# Side-chain replacements in a nanobody against a Streptomyces DUF1902 protein

The target was a DUF1902 domain-containing protein from Streptomyces, possibly a single domain of it.

Target sequence: MAAEISMPVHVRVGEHEGHWGDLTVPVTDGTVSEQDVRRHLVAFLRECAAQLEAELTEEVPDAAAHG

Starting nanobody, numbered sequentially along the chain: DVQLVESGGGVVQPGGSLRLSCVASGYTSSPLRMGWYRQAPGKEREKVAHIAMFGSTKYADSAKGRFTISRDESKNTVYLQMNSLRPEDTAAYYCRARILLSRPSYWGQGTLVTVSS

Backbone model:
Amino acid sequence: MAAEISMPVHVRVGEHEGHWGDLTVPVTDGTVSEQDVRRHLVAFLRECAAQLEAELTEEVPDAAAHG
Amino acid sequence: DVQLVESGGGVVQPGGSLRLSCVASGYTSSPLRMGWYRQAPGKEREKVAHIAMFGSTKYADSAKGRFTISRDESKNTVYLQMNSLRPEDTAAYYCRARILLSRPSYWGQGTLVTVSS
Repeated sequence: MAAEISMPVHVRVGEHEGHWGDLTVPVTDGTVSEQDVRRHLVAFLRECAAQLEAELTEEVPDAAAHG
Repeated sequence: DVQLVESGGGVVQPGGSLRLSCVASGYTSSPLRMGWYRQAPGKEREKVAHIAMFGSTKYADSAKGRFTISRDESKNTVYLQMNSLRPEDTAAYYCRARILLSRPSYWGQGTLVTVSS
């Protein structure tokens, strides 16, 4: 298992604040580089944006598991 | 993983009111959307109302003016206040949650609402 650190991401928009998920970044020689944090944060934010955008268009994938 | 537990269903006369509750547990990211669906016998499940991440609400035409969806984030609870109930509102009511960075939708087990004289 590779060494990693996990950091919660909280986003505030106006008065609303939410936990959007956790950012997991590799630890190398006991340190976490700014470039790794930035790269992982960009990927994290892109995924959040994709899901928010899908919500706006109502094209969210839903298996509709009603048996 | 997330669990949704509905409560508040029952039997009421036409014109009556009920308040449904949906308590979410199992800690997770913020919901993109939480909502209520219903399914009457022999019919397809249909959306009743939803509340989105930043508080906007949307209602099915059949619910507008009679039902109100609201949320208490401190209790991880979503409510459906149902007023002026009619026999055609008789159905099993289900809570649904869509959670950011999580898949698929989460559904509760349902709570029965019967409107009859």

Every structure and binding effect described here was predicted by computer, and none was measured.

## Round 1: Position 104

Changing the nanobody's Pro104 to His, in CDR3, left the prediction essentially unchanged. Neither version docked convincingly, so the starting sequence remained the working design.

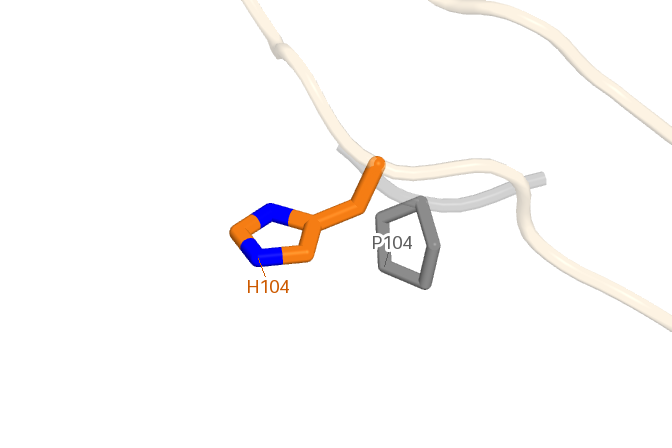
Pro104 to His, with the old side chain gray and the new one orange; target residues, blue in these close-ups, are too distant to appear. In every panel, a dashed line is a polar contact in that particular model; the description keeps to bonds found in a majority of the models.

## Round 2: Positions 53, 54, 96 and 103

Met53 to Ser and Phe54 to Leu in CDR2, with Arg96 to Tyr and Arg103 to Asp in CDR3, came out behind in the prediction. The set shrank two hydrophobic side chains and removed positive charge, but no reliable pose showed which mattered.

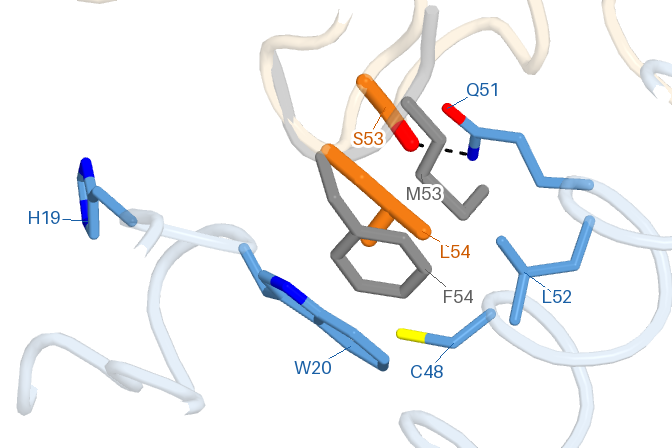
Phe54 to Leu and Met53 to Ser near target His19, Trp20 and Leu52, with the old binder overlaid on the new pose.

## Round 3: Positions 54 and 96

The predicted effect of Phe54 to Tyr with Arg96 to Pro was negative. Proline restricts the backbone and may have disturbed the base of CDR3, although the docking was too uncertain to tell.

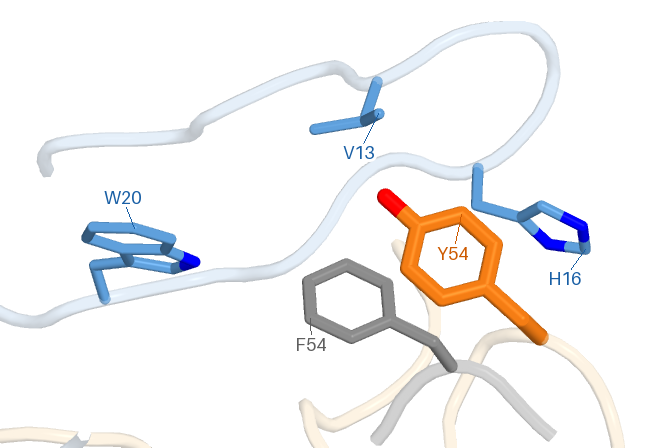
Phe54 to Tyr near target Val13, His16 and Trp20.

## Round 4: Positions 28, 32, 33 and 53

Three CDR1 replacements, Thr28 to Asn, Leu32 to Lys and Arg33 to Lys, joined Met53 to Asn and came out behind in the prediction. Two hydrophobic residues became polar, but there were no dependable contacts to explain the result.

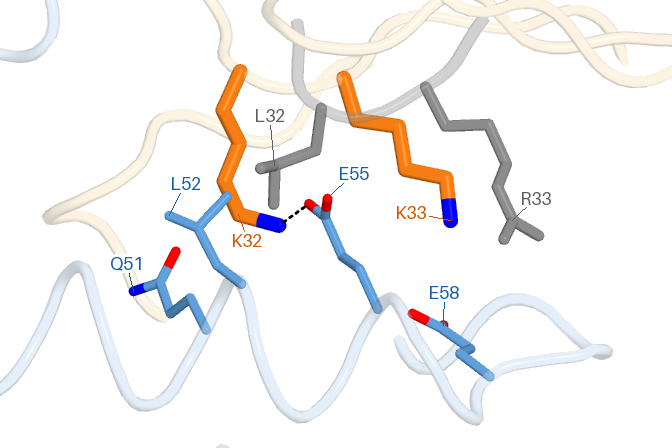
Leu32 to Lys and Arg33 to Lys near target Leu52, Glu55 and Glu58.

## Round 5: Positions 29, 96, 98 and 105

Combining Ser29 to Phe, Arg96 to Tyr, Arg98 to Tyr and Ser105 to Ala had a negative predicted effect. Losing two arginines might be unfavorable against an acidic target, though the pose remained unresolved.

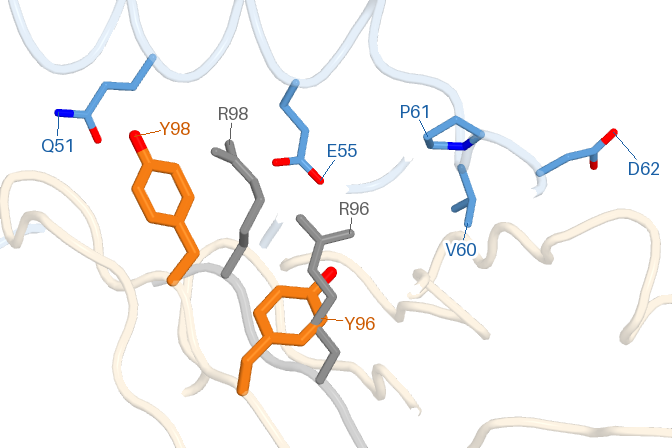
Arg98 to Tyr and Arg96 to Tyr near target Gln51, Glu55 and Asp62.

## Round 6: Positions 29, 30, 98 and 101

Ser29 to Pro, Ser30 to Thr, Arg98 to Ala and Leu101 to Met came out about level in the prediction and were not kept.

A definite pose did emerge. Pro29 rested against target His19, and Thr30 hydrogen-bonded to that residue's backbone. Ala98 only grazed target Glu55. Met101 lay against the target's helical Phe44, Glu47 and Cys48, with a backbone hydrogen bond to Gln51. Plausible contacts alone did not ensure a predicted gain.

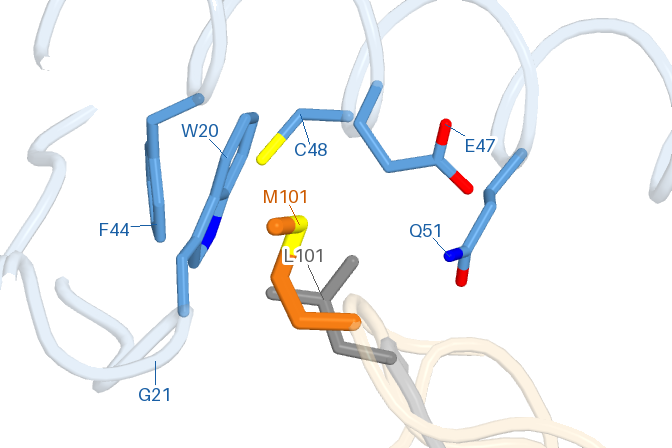
Leu101 to Met near target Phe44, Glu47, Cys48 and Gln51.

## Round 7: Position 101

On its own, Leu101 to Glu had a negative predicted effect. No trustworthy pose formed. If the residue sat where Met101 had, its carboxylate would have faced the target's hydrophobic Phe44 and like-charged Glu47, a poor match for both.

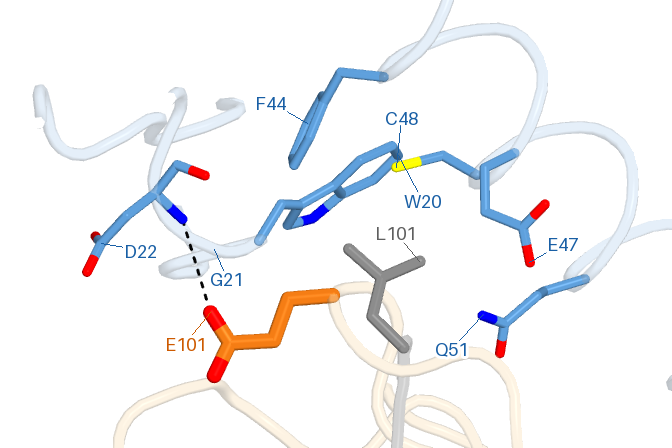
Leu101 to Glu near target Trp20, Phe44 and Glu47.

## Round 8: Position 29

Ser29 to Gln made no appreciable difference to the prediction and was set aside. A pose appeared, but the longer polar side chain merely brushed target His19, Trp20 and Gly21.

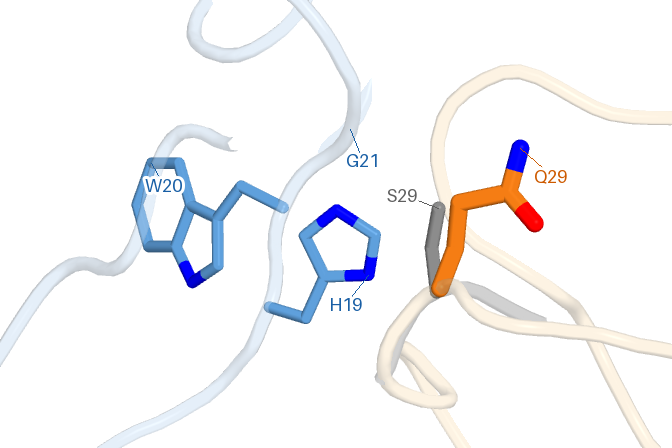
Ser29 to Gln beside target His19, Trp20 and Gly21.

## Round 9: Positions 29, 33, 54 and 105

Ser29 to Thr, Arg33 to His, Phe54 to Asn and Ser105 to Trp together came out behind in the prediction. With the placement uncertain before and after, the cause stayed unknown.

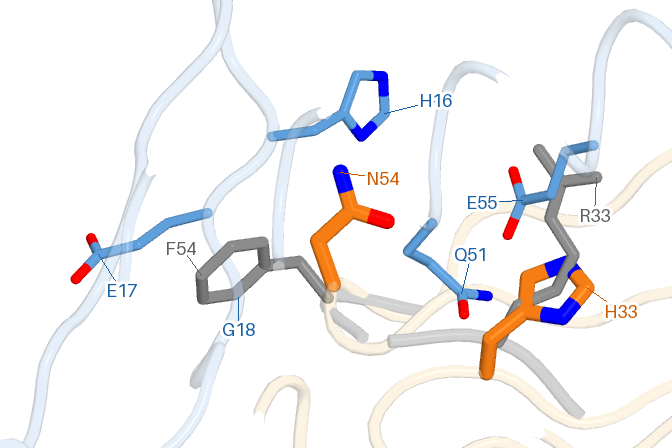
Arg33 to His and Phe54 to Asn near target His16, Glu17 and Glu55, with the old binder overlaid on the new pose.

## Round 10: Position 53

For Met53 to Val, the predicted effect was negative. Like the serine and asparagine tried earlier, valine is shorter than methionine. Reach may therefore have mattered, although no credible pose supported that inference.

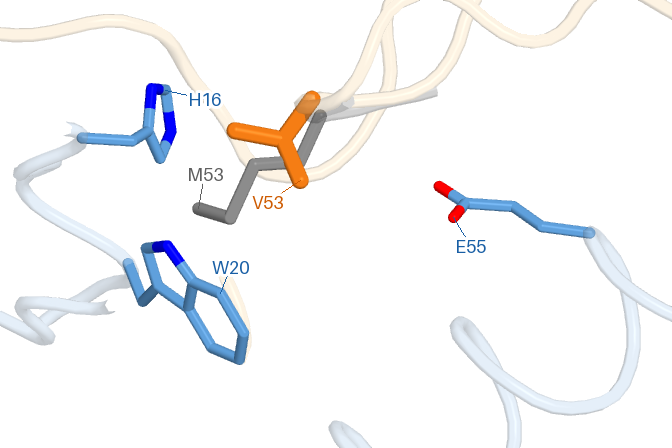
Met53 to Val near target His16, Trp20 and Glu55, with the old binder overlaid on the new pose.

## Round 11: Positions 28, 30, 32 and 104

Thr28 to Ser, Ser30 to Lys, Leu32 to Tyr and Pro104 to His came out ahead in the prediction, and this variant became the working design.

Previously without a firm position, CDR1 now lay along a target strand. Ser28 hydrogen-bonded to target His19, while Lys30 paired backbones with that histidine and leaned on Glu17. Tyr32 contacted target Trp20 and Leu52 and hydrogen-bonded to Glu55, as suits a ring with a polar tip.

His104 made no lasting contact and had been neutral alone. The gain thus probably involved CDR1, but no single replacement could be credited.

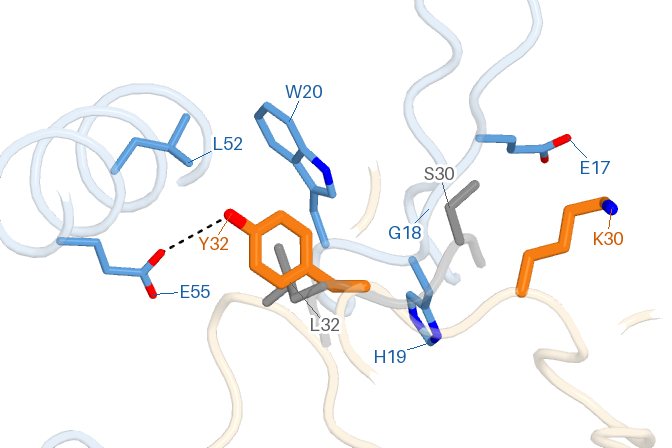
Leu32 to Tyr and Ser30 to Lys near target Glu17, His19, Trp20 and Glu55, with the old binder overlaid on the new pose.

## Round 12: Position 99

Ile99 to Ala, in CDR3, had a large positive predicted effect and was carried forward.

Isoleucine had pressed against target His19 and Gly21, whereas alanine met His19 and Trp20. Elsewhere, the nanobody's Arg33 and Arg103 gained salt bridges to target Glu58 and Glu47, respectively. Met53 picked up target Val13, while both it and Tyr32 lost contact with Trp20.

Removing a bulky, branched side chain probably let the loop settle better against the strand. A smaller residue can improve contacts well beyond its own.

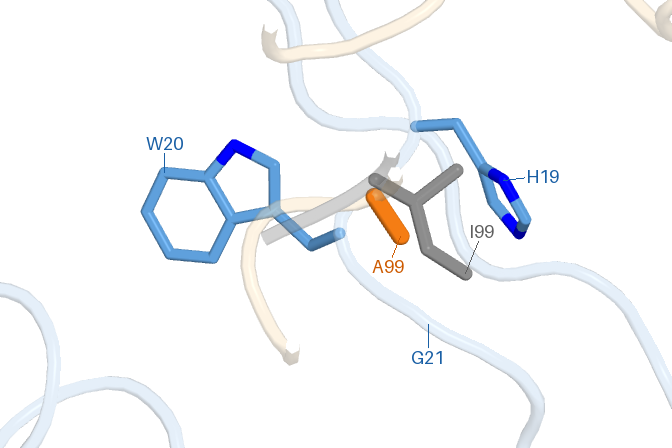
Ile99 to Ala beside target His19, Trp20 and Gly21.

## Round 13: Positions 28, 59, 100 and 101

Ser28 to Leu, Tyr59 to Phe, Leu100 to Met and Leu101 to Pro came out far behind in the prediction.

The pose was lost. In the working design, Ser28 hydrogen-bonded to target His10, and Tyr59 in CDR2 grazed Val60. Leu100 formed backbone hydrogen bonds with target His19 and Trp20 while nestling among Trp20, Cys48, Gln51 and Leu52. Leu101 also paired with Trp20's backbone and covered target Phe44, Glu47 and Cys48. Proline lacks a backbone NH and could have disrupted this pairing, though it was not tested alone.

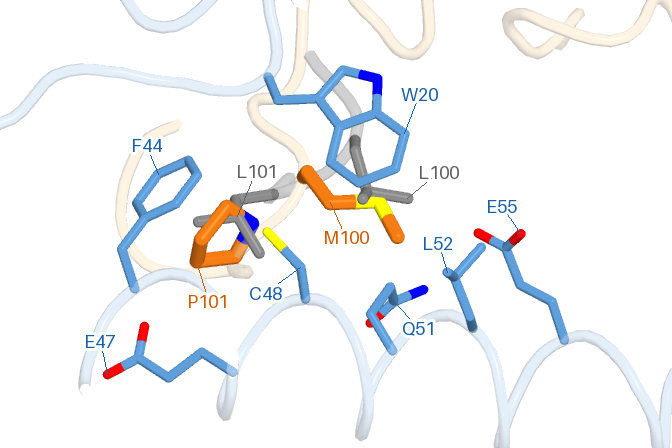
Leu100 to Met and Leu101 to Pro near target Trp20, Phe44, Cys48 and Leu52.

## Round 14: Position 27

The predicted effect of Tyr27 to Leu, in CDR1, was strongly negative, and the working design stood.

Tyrosine had both lain against and hydrogen-bonded to target His19. Leucine kept no consistent contact, the nanobody shifted, and its Met53 left target Val13. This isolated replacement suggested that the ring, its hydroxyl or both anchored the pose.

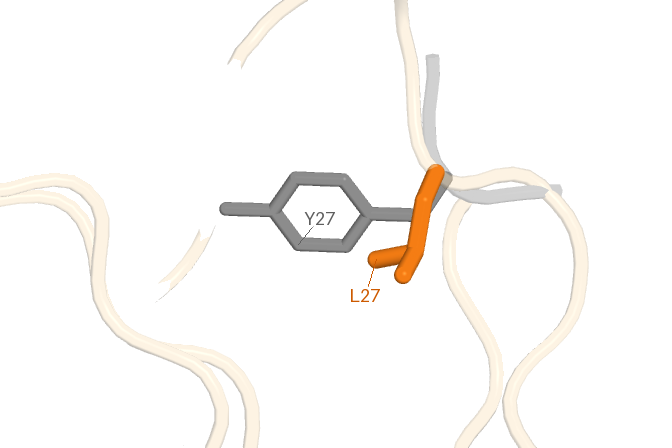
Tyr27 to Leu, with the old binder overlaid on the new pose and no target residue close enough to draw.

## Round 15: Positions 30, 32, 98 and 99

Lys30 to Asn, Tyr32 to Leu, Arg98 to Ile and Ala99 to Pro came out far behind in the prediction and were discarded.

Target Glu55 lost both its hydrogen bond from Tyr32 and its salt bridge from Arg98, which aliphatic side chains cannot supply. Leu32 only skimmed the strand, and Ile98 found no stable partner. Asn30 bonded to target Glu17's backbone instead of His19's, while Pro99 touched target His19, Trp20 and Gly21.

In the shifted pose, the nanobody's Tyr106 reached target His19 and Asp22, but Arg33 lost its salt bridge and Met53 left target Val13 and Glu17. The new contacts apparently could not compensate.

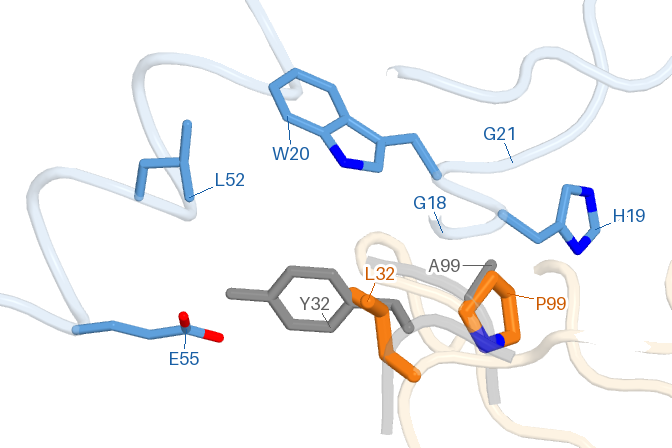
Ala99 to Pro and Tyr32 to Leu near target His19, Trp20 and Glu55.

## Round 16: Positions 31 and 101

Pro31 to Met with Leu101 to Phe had a large negative predicted effect, and neither was kept.

No convincing pose survived. Pro31 had only lightly touched target Gly18 and His19, but its rigidity may have shaped CDR1. Alternatively, phenylalanine may have been too bulky for leucine's place against target Phe44 and Cys48.

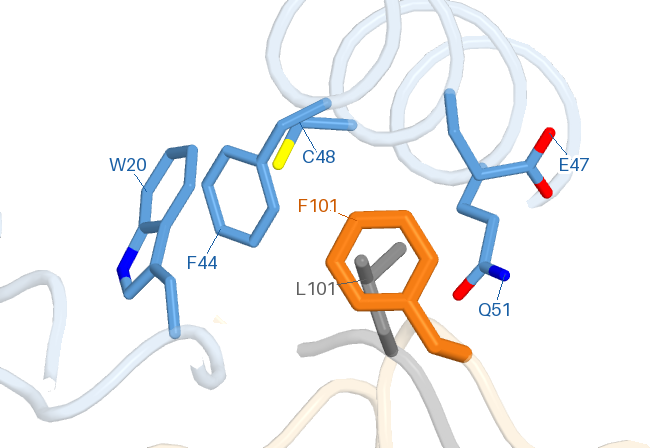
Leu101 to Phe near target Trp20, Phe44 and Cys48.

## Round 17: Positions 30, 59, 100 and 101

In the prediction, Lys30 to Asn, Tyr59 to Leu, Leu100 to Phe and Leu101 to Ile fell far behind the working design.

Docking became unreliable, leaving no clear counterpart to the backbone pairing of residues 30, 100 and 101 with target His19 and Trp20. Both CDR3 positions stayed hydrophobic, so shape may have mattered too, although the other two replacements could also have been responsible.

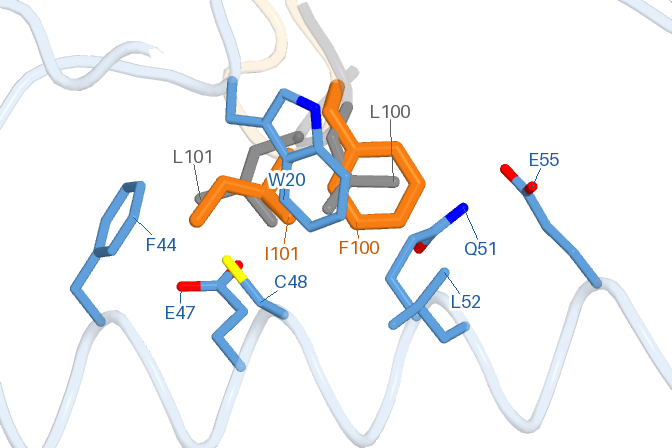
Leu100 to Phe and Leu101 to Ile near target Trp20, Phe44, Cys48 and Leu52.

## Round 18: Positions 29 and 52

Ser29 to Gly with Ala52 to Asn had a positive predicted effect, and both entered the working design.

Serine's hydrogen bond to target His10 gave way to a glancing contact from glycine. In CDR2, Asn52 just reached target Glu55, where alanine had had no regular partner. These contacts did not explain the gain, though glycine's flexibility might have helped CDR1 adjust.

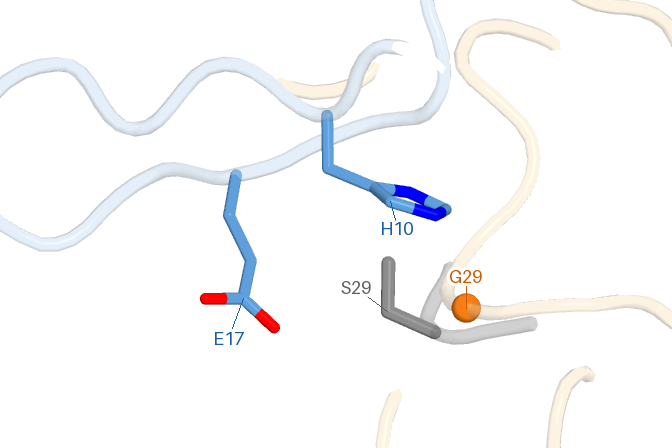
Ser29 to Gly near target His10 and Glu17.

## The final design

The best design combined the replacements from rounds 11, 12 and 18. It came out far ahead of the start in the prediction, with a confidently modelled interface.

Final sequence: DVQLVESGGGVVQPGGSLRLSCVASGYSGKPYRMGWYRQAPGKEREKVAHINMFGSTKYADSAKGRFTISRDESKNTVYLQMNSLRPEDTAAYYCRARALLSRHSYWGQGTLVTVSS

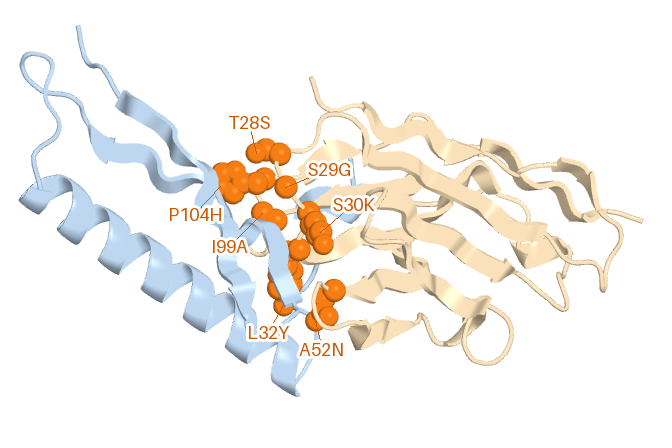
The final complex, with the target pale blue, the nanobody pale orange and side chains that differ from the start as orange spheres.

## What the predictions favored

The predictions favored backbone pairing with target His19 and Trp20 through nanobody residues 30, 100 and 101. Leucines at 100 and 101 also covered the hydrophobic surface formed by target Trp20, Phe44, Cys48 and Leu52. The clearest single-residue evidence supported a small alanine at 99 and a tyrosine at 27, both against target His19.

In CDR2, the long, hydrophobic Met53 and aromatic Phe54 lay against target Val13 and His16. Positive charges and hydrogen-bond donors suited the target's glutamates: Lys30 met Glu17, Tyr32 and Arg33 met Glu55, and Arg103 met Glu47. His104 added contacts with target Gly21 and Asp22, and framework Trp107 with Gly67.

The predictions disfavored leucine at 27, valine at 53, isoleucine at 99 and glutamate at 101. Combined replacements also argued, less directly, against reshaping the two CDR3 leucines or removing the nanobody's polar partners for target Glu55.